Antibody substitutions at the surface of Arabidopsis MLP-like protein 328

The antibody Fv covered a stretch of β-sheet on MLP-like protein 328 (MLP328), together with neighboring helices and a loop. This surface offered a small hydrophobic patch, exposed strand backbone available for hydrogen bonding, and several acidic side chains. All structures and binding effects described here were computed rather than measured, and may be mistaken.

Target: MATSGTYVTEVPLKGSAEKHYKRWRSENHLFPDAIGHHIQGVTIHDGEWDSHGAIKIWNYTCDGKPEVFKERREIDDENMAVTFRGLEGHVMEQLKVYDVIFQFIQKSPDDIICKITMIWEKQNDDMPEPSNYMKFVKSLAADMDDHVLKA

Starting Fv: VH: EVQLVQSGAEVKKPGSSVKVSCKASGGTFRSYAIGWVRQAPGQGLEWMGGIIPIFGTADYAQKFQGRVTITADESTTTAYMELSGLTSDDTAVYYCAREGDYWYGMDVWGQGTTVTVSS VL: EIVLTQSPDFQSVTPKEKVTITCRASQSIGSYLHWYQQKPDQPPKLLIKYASQSFSGVPSRFSGSGSGTDFTLTINGLEAEDAGTYYCHQSSRLPYTFGPGTKVDIK

Predicted complex (target, then binder):
């Protein structure tokens, strides 16, 4: 089993890459209303909802367990990508590196791909690989799809 | 059924410090924020700061930055608030409160700890 | 820091009548606004979370509405036991803040 790695997956979504990107880039405050069984809350620790370098705290349920997570985000408007860099939380007890990149790519007028890249390193050899967190973030992207279309 | 039980009332002299404890029971401790809210006599509620125990670091309202220290001990499921440099303006009831799913408000409150600062 | 204001500061209301309390935020807080009731010599109690969601065990006469910067708590059919002070609270951004409170008395 590897002690560090990169997971990559693609989630097919509908509509506009720009609208999906805006949701993930700037509108995290809407996540509890849209996908509340996954994300129960998001609060700004530092910066603004739409700021590069902002720090936010997330409260979520993964595998039936409530967790909390603090991240610093990086915004790449040219590629419609946002990176969440892990700072603290339950996931950081398992991993010393946890960076998740969401990139939205327009494939046709009504079809897009959310490309999810997870860069990770275990805290130690005894920790599991973060496949459960990859499954979790895939489900966030998939379940958010309908809510972005309606907006 | 989460419960928060605070330490007893204290009478303090100006310039001293007070440390109030908040013992949590009946639920998960490490994952939920514990906030500290005070209320001077006849006044409103004032958020002082809070901690999520798993983070190990606290956040503070600007008014209290530098005077307040908030900590958590997972082994005893107890949070603490220490306020230094006390003046008569610090006479108040001090509450600890837990945020349920962090973002849904403070669903469980301690009974309050009266701190009186006088000569 | 986000400043919350409440209106009115005080109301004296006949039983069975409607009470309306407003809370205004200095910047948008989405739906991250919560309402508390406090009776004399008691800790506050959560009434409404996330702008409009009733907390467990709260009577149906209490309701919340609003988003962004303007929020309302409504007591539809005031009961004697509802006398007390009502506070709004935001959790959109640290540091968290409370409104100054609205005292409700029974005529």
């Amino acid at each position: 089993m590897a002690t560090s790695g990169t997971y990559v997956t693609e989630v097919p979504l509908k509509g506009s890459a720009e609208k999906h990107y805006k949701r993930w880039r700037s509108e995290n405050h809407l996540f509890p209303d849209a996908i509340g069984h996954h994300i129960q809350g998001v609060t700004i620790h530092d910066g603004e909802w739409d700021s590069h370098g902002a720090i936010k705290i997330w409260n979520y349920t993964c595998d039936g367990k409530p967790e909390v997570f603090k991240e610093r985000r990086e915004i790449d408007d040219e590629n419609m990508a946002v990176t969440f860099r892990g700072l603290e939380g339950h996931v950081m007890e398992q991993l010393k590196v946890y960076d998740v990149i969401f990139q939205f790519i327009q494939k046709s007028p009504d079809d897009i791909i959310c490309k999810i890249t997870m860069i990770w390193e275990k805290q130690n050899d005894d920790m599991p690989e973060p496949s459960n967190y990859m499954k979790f973030v895939k489900s966030l992207a998939a379940d958010m799809d309908d809510h972005v279309l309606k907006a | 059924e989460v419960q928060l039980v605070q330490s007893g009332a204290e009478v303090k002299k100006p310039g001293s410090s007070v440390k109030v404890s908040c013992k949590a029971s009946g639920g998960t401790f490490r994952s939920y924020a514990i906030g500290w809210v005070r209320q001077a006599p006849g006044q409103g509620l004032e958020w002082m700061g809070g901690i999520i125990p798993i983070f190990g670091t606290a956040d503070y309202a600007q008014k209290f930055q530098g005077r307040v220290t908030i900590t958590a001990d997972e082994s005893t499921t107890t949070a603490y608030m220490e306020l230094s440099g006390l003046t008569s303006d610090d006479t108040a009831v001090y509450y600890c409160a837990r945020e349920g799913d962090y973002w849904y408000g403070m669903d469980v409150w301690g009974q309050g700890t009266t701190v009186t600062v006088s000569s | 820091e986000i400043v919350l204001t409440q209106s009115p500061d005080f109301q004296s209301v006949t039983p069975k009548e409607k009470v309306t309390i407003t809370c205004r935020a200095s910047q948008s807080i989405g739906s991250y606004l919560h309402w508390y009731q406090q009776k004399p010599d008691q800790p506050p109690k959560l009434l409404i979370k996330y702008a409009s969601q009733s907390f467990s065990g709260v009577p149906s006469r209490f309701s919340g509405s609003g988003s962004g910067t303007d929020f309302t708590l409504t007591i539809n059919g005031l009961e004697a036991e509802d006398a007390g002070t009502y506070y709004c609270h935001q959790s959109s951004r640290l540091p968290y803040t409370f409104g100054p409170g609205t005292k409700v008395d029974i005529k």

Binder residues carry H: for the heavy chain or L: for the light chain, and target residues have no prefix. Numbering is sequential along each chain. Each variant was built on and compared with the reference, the best design up to that point.

1. The first variant combined H:R30S, H:G50W and L:R93S. H:Arg30 had formed a salt bridge with Glu93, while H:Gly50 had no lasting contact. L:Arg93 had touched Ile44, hydrogen-bonded to the Gly47 backbone and paired with Glu48. The combination was computed to be slightly unfavorable and was dropped. H:Trp50 reached Ile57, but H:Ser30 only grazed His90 and L:Ser93 kept just Ile44. Losing the salt bridges probably outweighed the added packing.

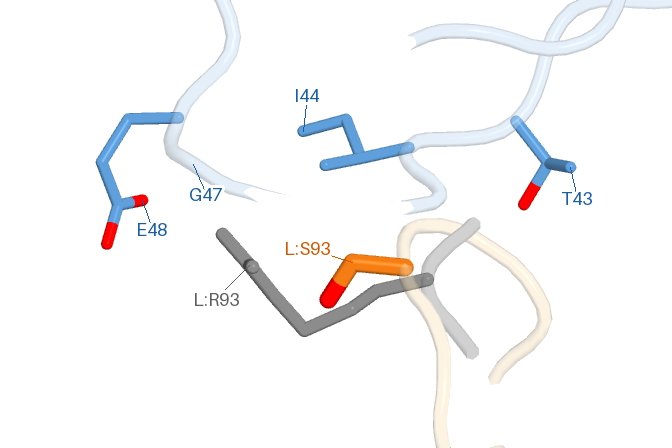
L:R93S is shown near Ile44, Gly47 and Glu48, with the old side chain gray, the new one orange and target residues blue. These views use one predicted model apiece and draw its polar contacts as dashes; the text follows the consensus of the predictions, so the two can differ.

2. H:E99Y and H:W103F both fell in CDR-H3. H:Glu99 had no steady partner on the target, whereas H:Trp103 had spread across Gln40 through Thr43 and Ile57 through Asn59. The modelled interface was about as good as before, and the reference stayed. H:Phe103 retained only Ile57 and Asn59, and H:Tyr99 did not engage the target. A new hydrogen bond from H:Tyr104 to the Gln40 backbone may have compensated for the smaller ring.

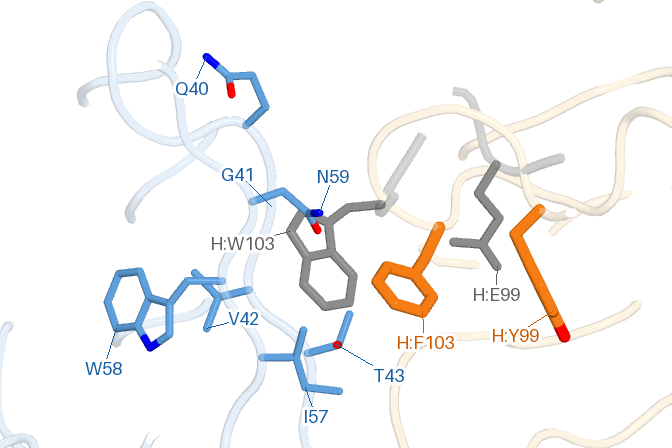
H:W103F and H:E99Y appear with Gln40 through Thr43 and Ile57 through Asn59.

3. Next came H:G50W, H:Y102T and H:W103R, replacing the unengaged glycine, a tyrosine resting on Thr43 and the tryptophan spanning the strands. These substitutions were expected to hurt and were not kept. H:Trp50 again met Ile57, H:Thr102 touched Gln40, and H:Arg103 lay against Thr43 while hydrogen-bonding to Asn59. Removing adjacent aromatic rings together may have left the sheet poorly covered.

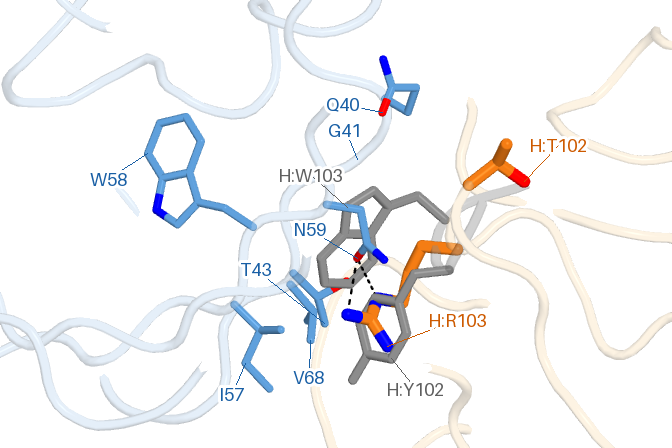
H:W103R and H:Y102T are drawn with Gln40, Thr43, Ile57 and Asn59.

4. H:G50W was then joined by H:W103Y and H:Y104W. Of the old residues, H:Trp103 had covered the strands, H:Tyr104 had brushed Gln40 and H:Gly50 had no partner. The modelled interface improved, and this variant became the reference. H:Trp50 packed against Ile57, while H:Tyr103 preserved much of the tryptophan's footprint and added a hydrogen bond to Asn59. H:Trp104 only skimmed Pro32 and Asp33. Covering hydrophobic Ile57 while retaining CDR-H3 packing plausibly helped, although no substitution was tested alone.

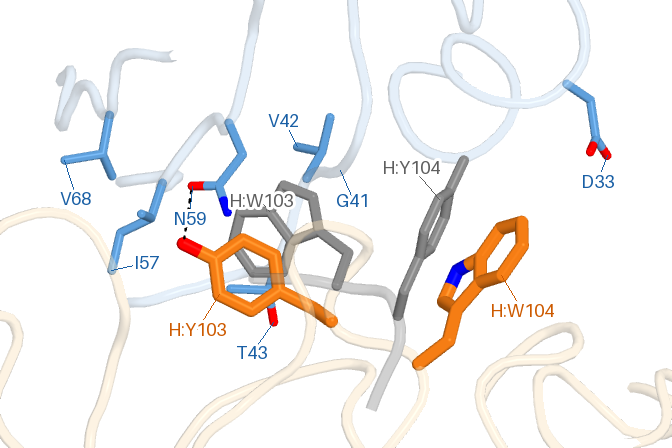
H:W103Y and H:Y104W are shown with Asp33, Gly41, Thr43, Ile57 and Asn59.

5. This variant carried H:D59Q, H:Y102Q, L:S92W and L:L94S. H:Asp59 had hydrogen-bonded to His45, and H:Tyr102 had touched Pro32 and Gln40. L:Ser92 and L:Leu94 had both paired backbone to backbone with Ile44, the serine also bonding to Thr43 and Trp49 and the leucine resting on His45. The set was computed to be strongly unfavorable and was discarded. No reliable binding pose emerged, so new contacts could not be assigned. One possibility is that the bulky tryptophan disrupted the close approach of CDR-L3 to the strand.

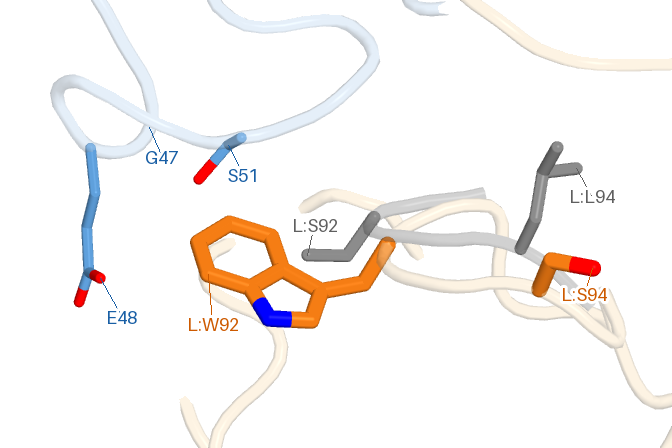
L:S92W and L:L94S appear with Gly47, Glu48 and Ser51, with the old binder laid onto the new pose.

6. H:G35S accompanied the reversions H:Y103W and H:W104Y. H:Gly35 had no stable contact, H:Tyr103 had packed across the strands and bonded to Asn59, and H:Trp104 had grazed Pro32 and Asp33. The modelled interface deteriorated, leaving the reference in place. H:Trp103 still covered part of the sheet, H:Tyr104 bonded to the Gln40 backbone, and H:Ser35 found no partner. Loss of the tyrosine's bond to Asn59 and of nearby packing may explain the decline.

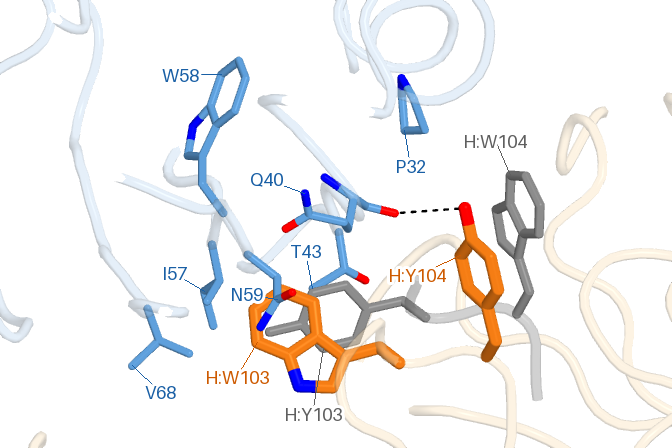
H:Y103W and H:W104Y are drawn with Pro32, Gln40, Ile57, Asn59 and Val68.

7. The same reversions, H:Y103W and H:W104Y, were paired with H:E99F, again replacing the tyrosine bonded to Asn59 and the loosely placed tryptophan, plus an unengaged glutamate. This was expected to hurt slightly and was set aside. H:Trp103 packed broadly without the hydrogen bond, H:Tyr104 lightly touched Pro32 and Gln40, and H:Phe99 made no steady contact. Together with variant 6, this suggested that the tyrosine-then-tryptophan order better suited this reference.

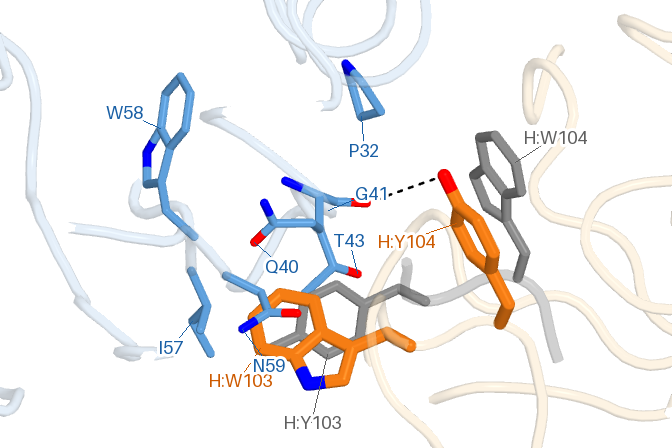
H:Y103W and H:W104Y are shown with Pro32, Gln40, Gly41, Trp58 and Asn59.

8. H:I52Y, H:F55W, H:D101H and L:S91L came together. H:Ile52 and H:Phe55 had shared Ile57 and Val68, with the phenylalanine also reaching Lys70, Glu88 and Gly89. H:Asp101 had touched Gln40 and bonded through its backbone to Asn59, as L:Ser91 had to Thr43. The modelled interface deteriorated sharply, and the variant was rejected. The Fv could not be placed with confidence. Larger side chains may have overcrowded a snug fit, but the responsible substitution remained unknown.

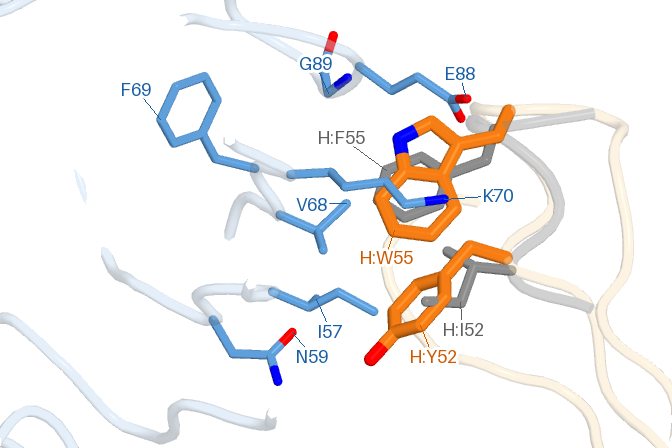
H:F55W and H:I52Y appear with Ile57, Val68, Lys70, Glu88 and Gly89.

9. The next set was H:E99Y, H:G100A, H:Y103K, L:G30S and L:S31R. H:Tyr103 had lain across the strands and H:Gly100 had brushed Asn59, while the others lacked steady contacts. The result was computed to be favorable and became the reference. L:Arg31 formed a salt bridge with Asp33 and L:Ser30 met His29, while L:Tyr32 and L:Tyr50 gained hydrogen bonds to the His29 backbone and Asp33, respectively. H:Lys103 touched only Gly41, and H:Tyr99 and H:Ala100 had no partners. The light chain's new hold on this helical region probably outweighed the reduced CDR-H3 packing.

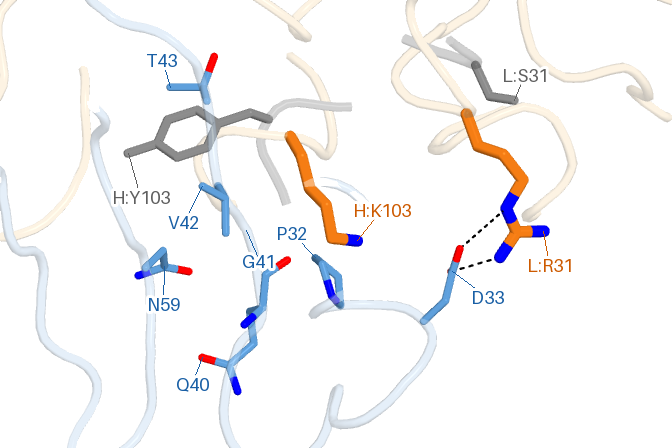
H:Y103K and L:S31R are drawn with Pro32, Asp33, Gly41 and Asn59.

10. H:D59E lengthened the aspartate bonded to His45, and H:A100G reverted an alanine with no target contact. The pair was computed to be roughly neutral and was not adopted. H:Glu59 kept the hydrogen bond, packed against His45 and gained a salt bridge with Lys70, while H:Gly100 stayed unengaged. These contacts did not explain the lack of benefit.

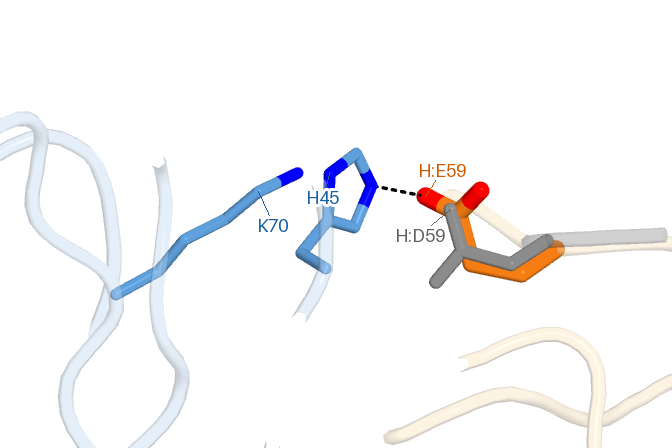
H:D59E is shown with His45 and Lys70.

11. H:Y102T, H:G105A and L:S30Y followed. H:Tyr102 had by now settled against Asn59 and Val68, H:Gly105 had no partner, and L:Ser30 had touched His29. The variant was expected neither to help nor to hurt, so the reference stood. H:Thr102 met Gln40 and paired backbones with Gly41, L:Tyr30 reached both His29 and Trp49, and H:Ala105 added no contact. Gains and losses may have cancelled.

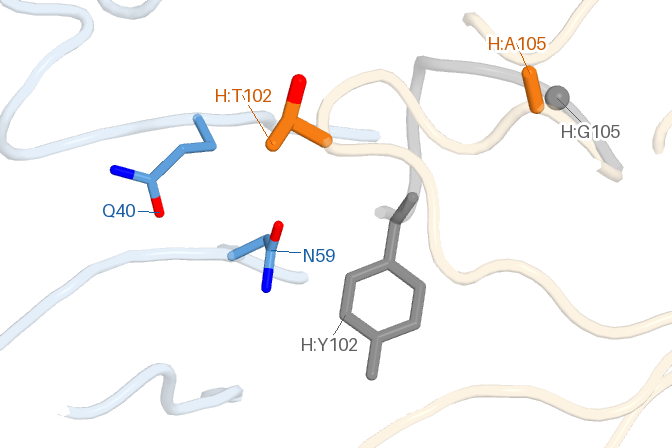
H:Y102T and H:G105A appear with Gln40 and Asn59, with the old binder superimposed on the new pose.

12. H:Y102T was then tested alone, removing the ring that had rested on Asn59 and Val68. The modelled interface scarcely changed in quality, and the tyrosine was retained. H:Thr102 touched Gln40, and H:Lys103 gained a backbone hydrogen bond there, while L:Tyr32 lost hold of His29. This reference apparently did not need an aromatic ring at H:102.

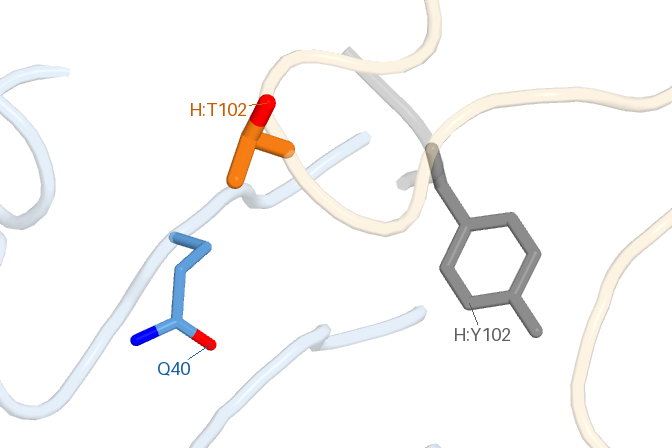
H:Y102T is drawn with Gln40, with the old binder overlaid on the new pose.

13. H:S31T and L:S30Y replaced a serine hydrogen-bonded to His90 and another touching His29. The pair was expected to help slightly and became the reference. H:Thr31 kept the hydrogen bond and added packing against Glu67 and His90, while L:Tyr30 spanned His29 and Trp49. Both plausibly buried more surface without sacrificing existing contacts, though their contributions were not separated.

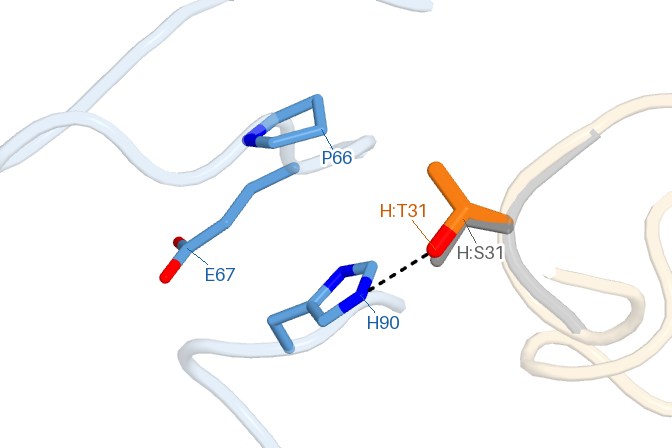
H:S31T is shown with Pro66, Glu67 and His90.

14. H:K103R exchanged the lysine, which in this reference had leaned on Pro32, for another cation. The substitution was computed to make little difference and was not retained. H:Arg103 only brushed Gln40 and Gly41, while H:Tyr102 picked up Pro32 and Gly41. The loop seemed able to redistribute its contacts among neighbors.

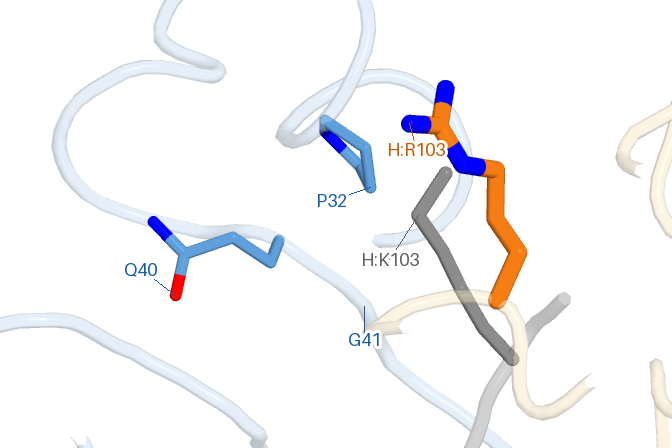
H:K103R appears with Pro32, Gln40 and Gly41.

Variant 13 was the best overall, with a confidently modelled interface predicted to be far better than the starting one. Relative to the start, it carried H:S31T, H:G50W, H:E99Y, H:G100A, H:W103K, H:Y104W, L:G30Y and L:S31R.

Final Fv: VH: EVQLVQSGAEVKKPGSSVKVSCKASGGTFRTYAIGWVRQAPGQGLEWMGWIIPIFGTADYAQKFQGRVTITADESTTTAYMELSGLTSDDTAVYYCARYADYKWGMDVWGQGTTVTVSS VL: EIVLTQSPDFQSVTPKEKVTITCRASQSIYRYLHWYQQKPDQPPKLLIKYASQSFSGVPSRFSGSGSGTDFTLTINGLEAEDAGTYYCHQSSRLPYTFGPGTKVDIK

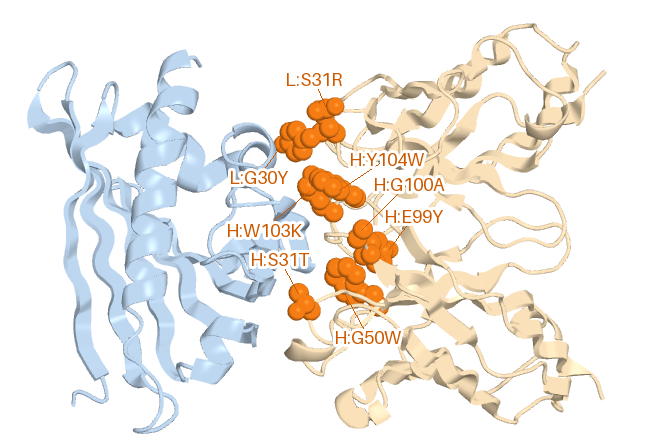
The final complex is shown with the target pale blue, the binder pale orange and side chains that differ from the start as orange spheres.

The predictions favored a binder that held the sheet and its flanking helices together. In the heavy chain, hydrophobic H:Ile52 and H:Phe55 covered Ile57 and Val68, H:Ile54 and the small hydroxyl-bearing H:Thr31 met His90, and either acidic side chain at H:59 bonded to His45. In the light chain, the CDR-L3 backbone ran along Thr43 and Ile44, while L:Tyr30, L:Tyr32 and L:Tyr50 supplied rings and hydrogen bonds around His29, Trp49 and Asp33. Arginines at H:30, L:31 and L:93 matched Glu93, Asp33 and Glu48, respectively.

CDR-H3 positions H:102 and H:103 accepted varied side chains, depending on their surroundings. Although the evidence came from combined substitutions, the predictions argued against shortening H:Arg30 and L:Arg93, and most strongly against sets that enlarged H:Ile52 and H:Phe55 or put bulky residues in place of L:Ser91 or L:Ser92.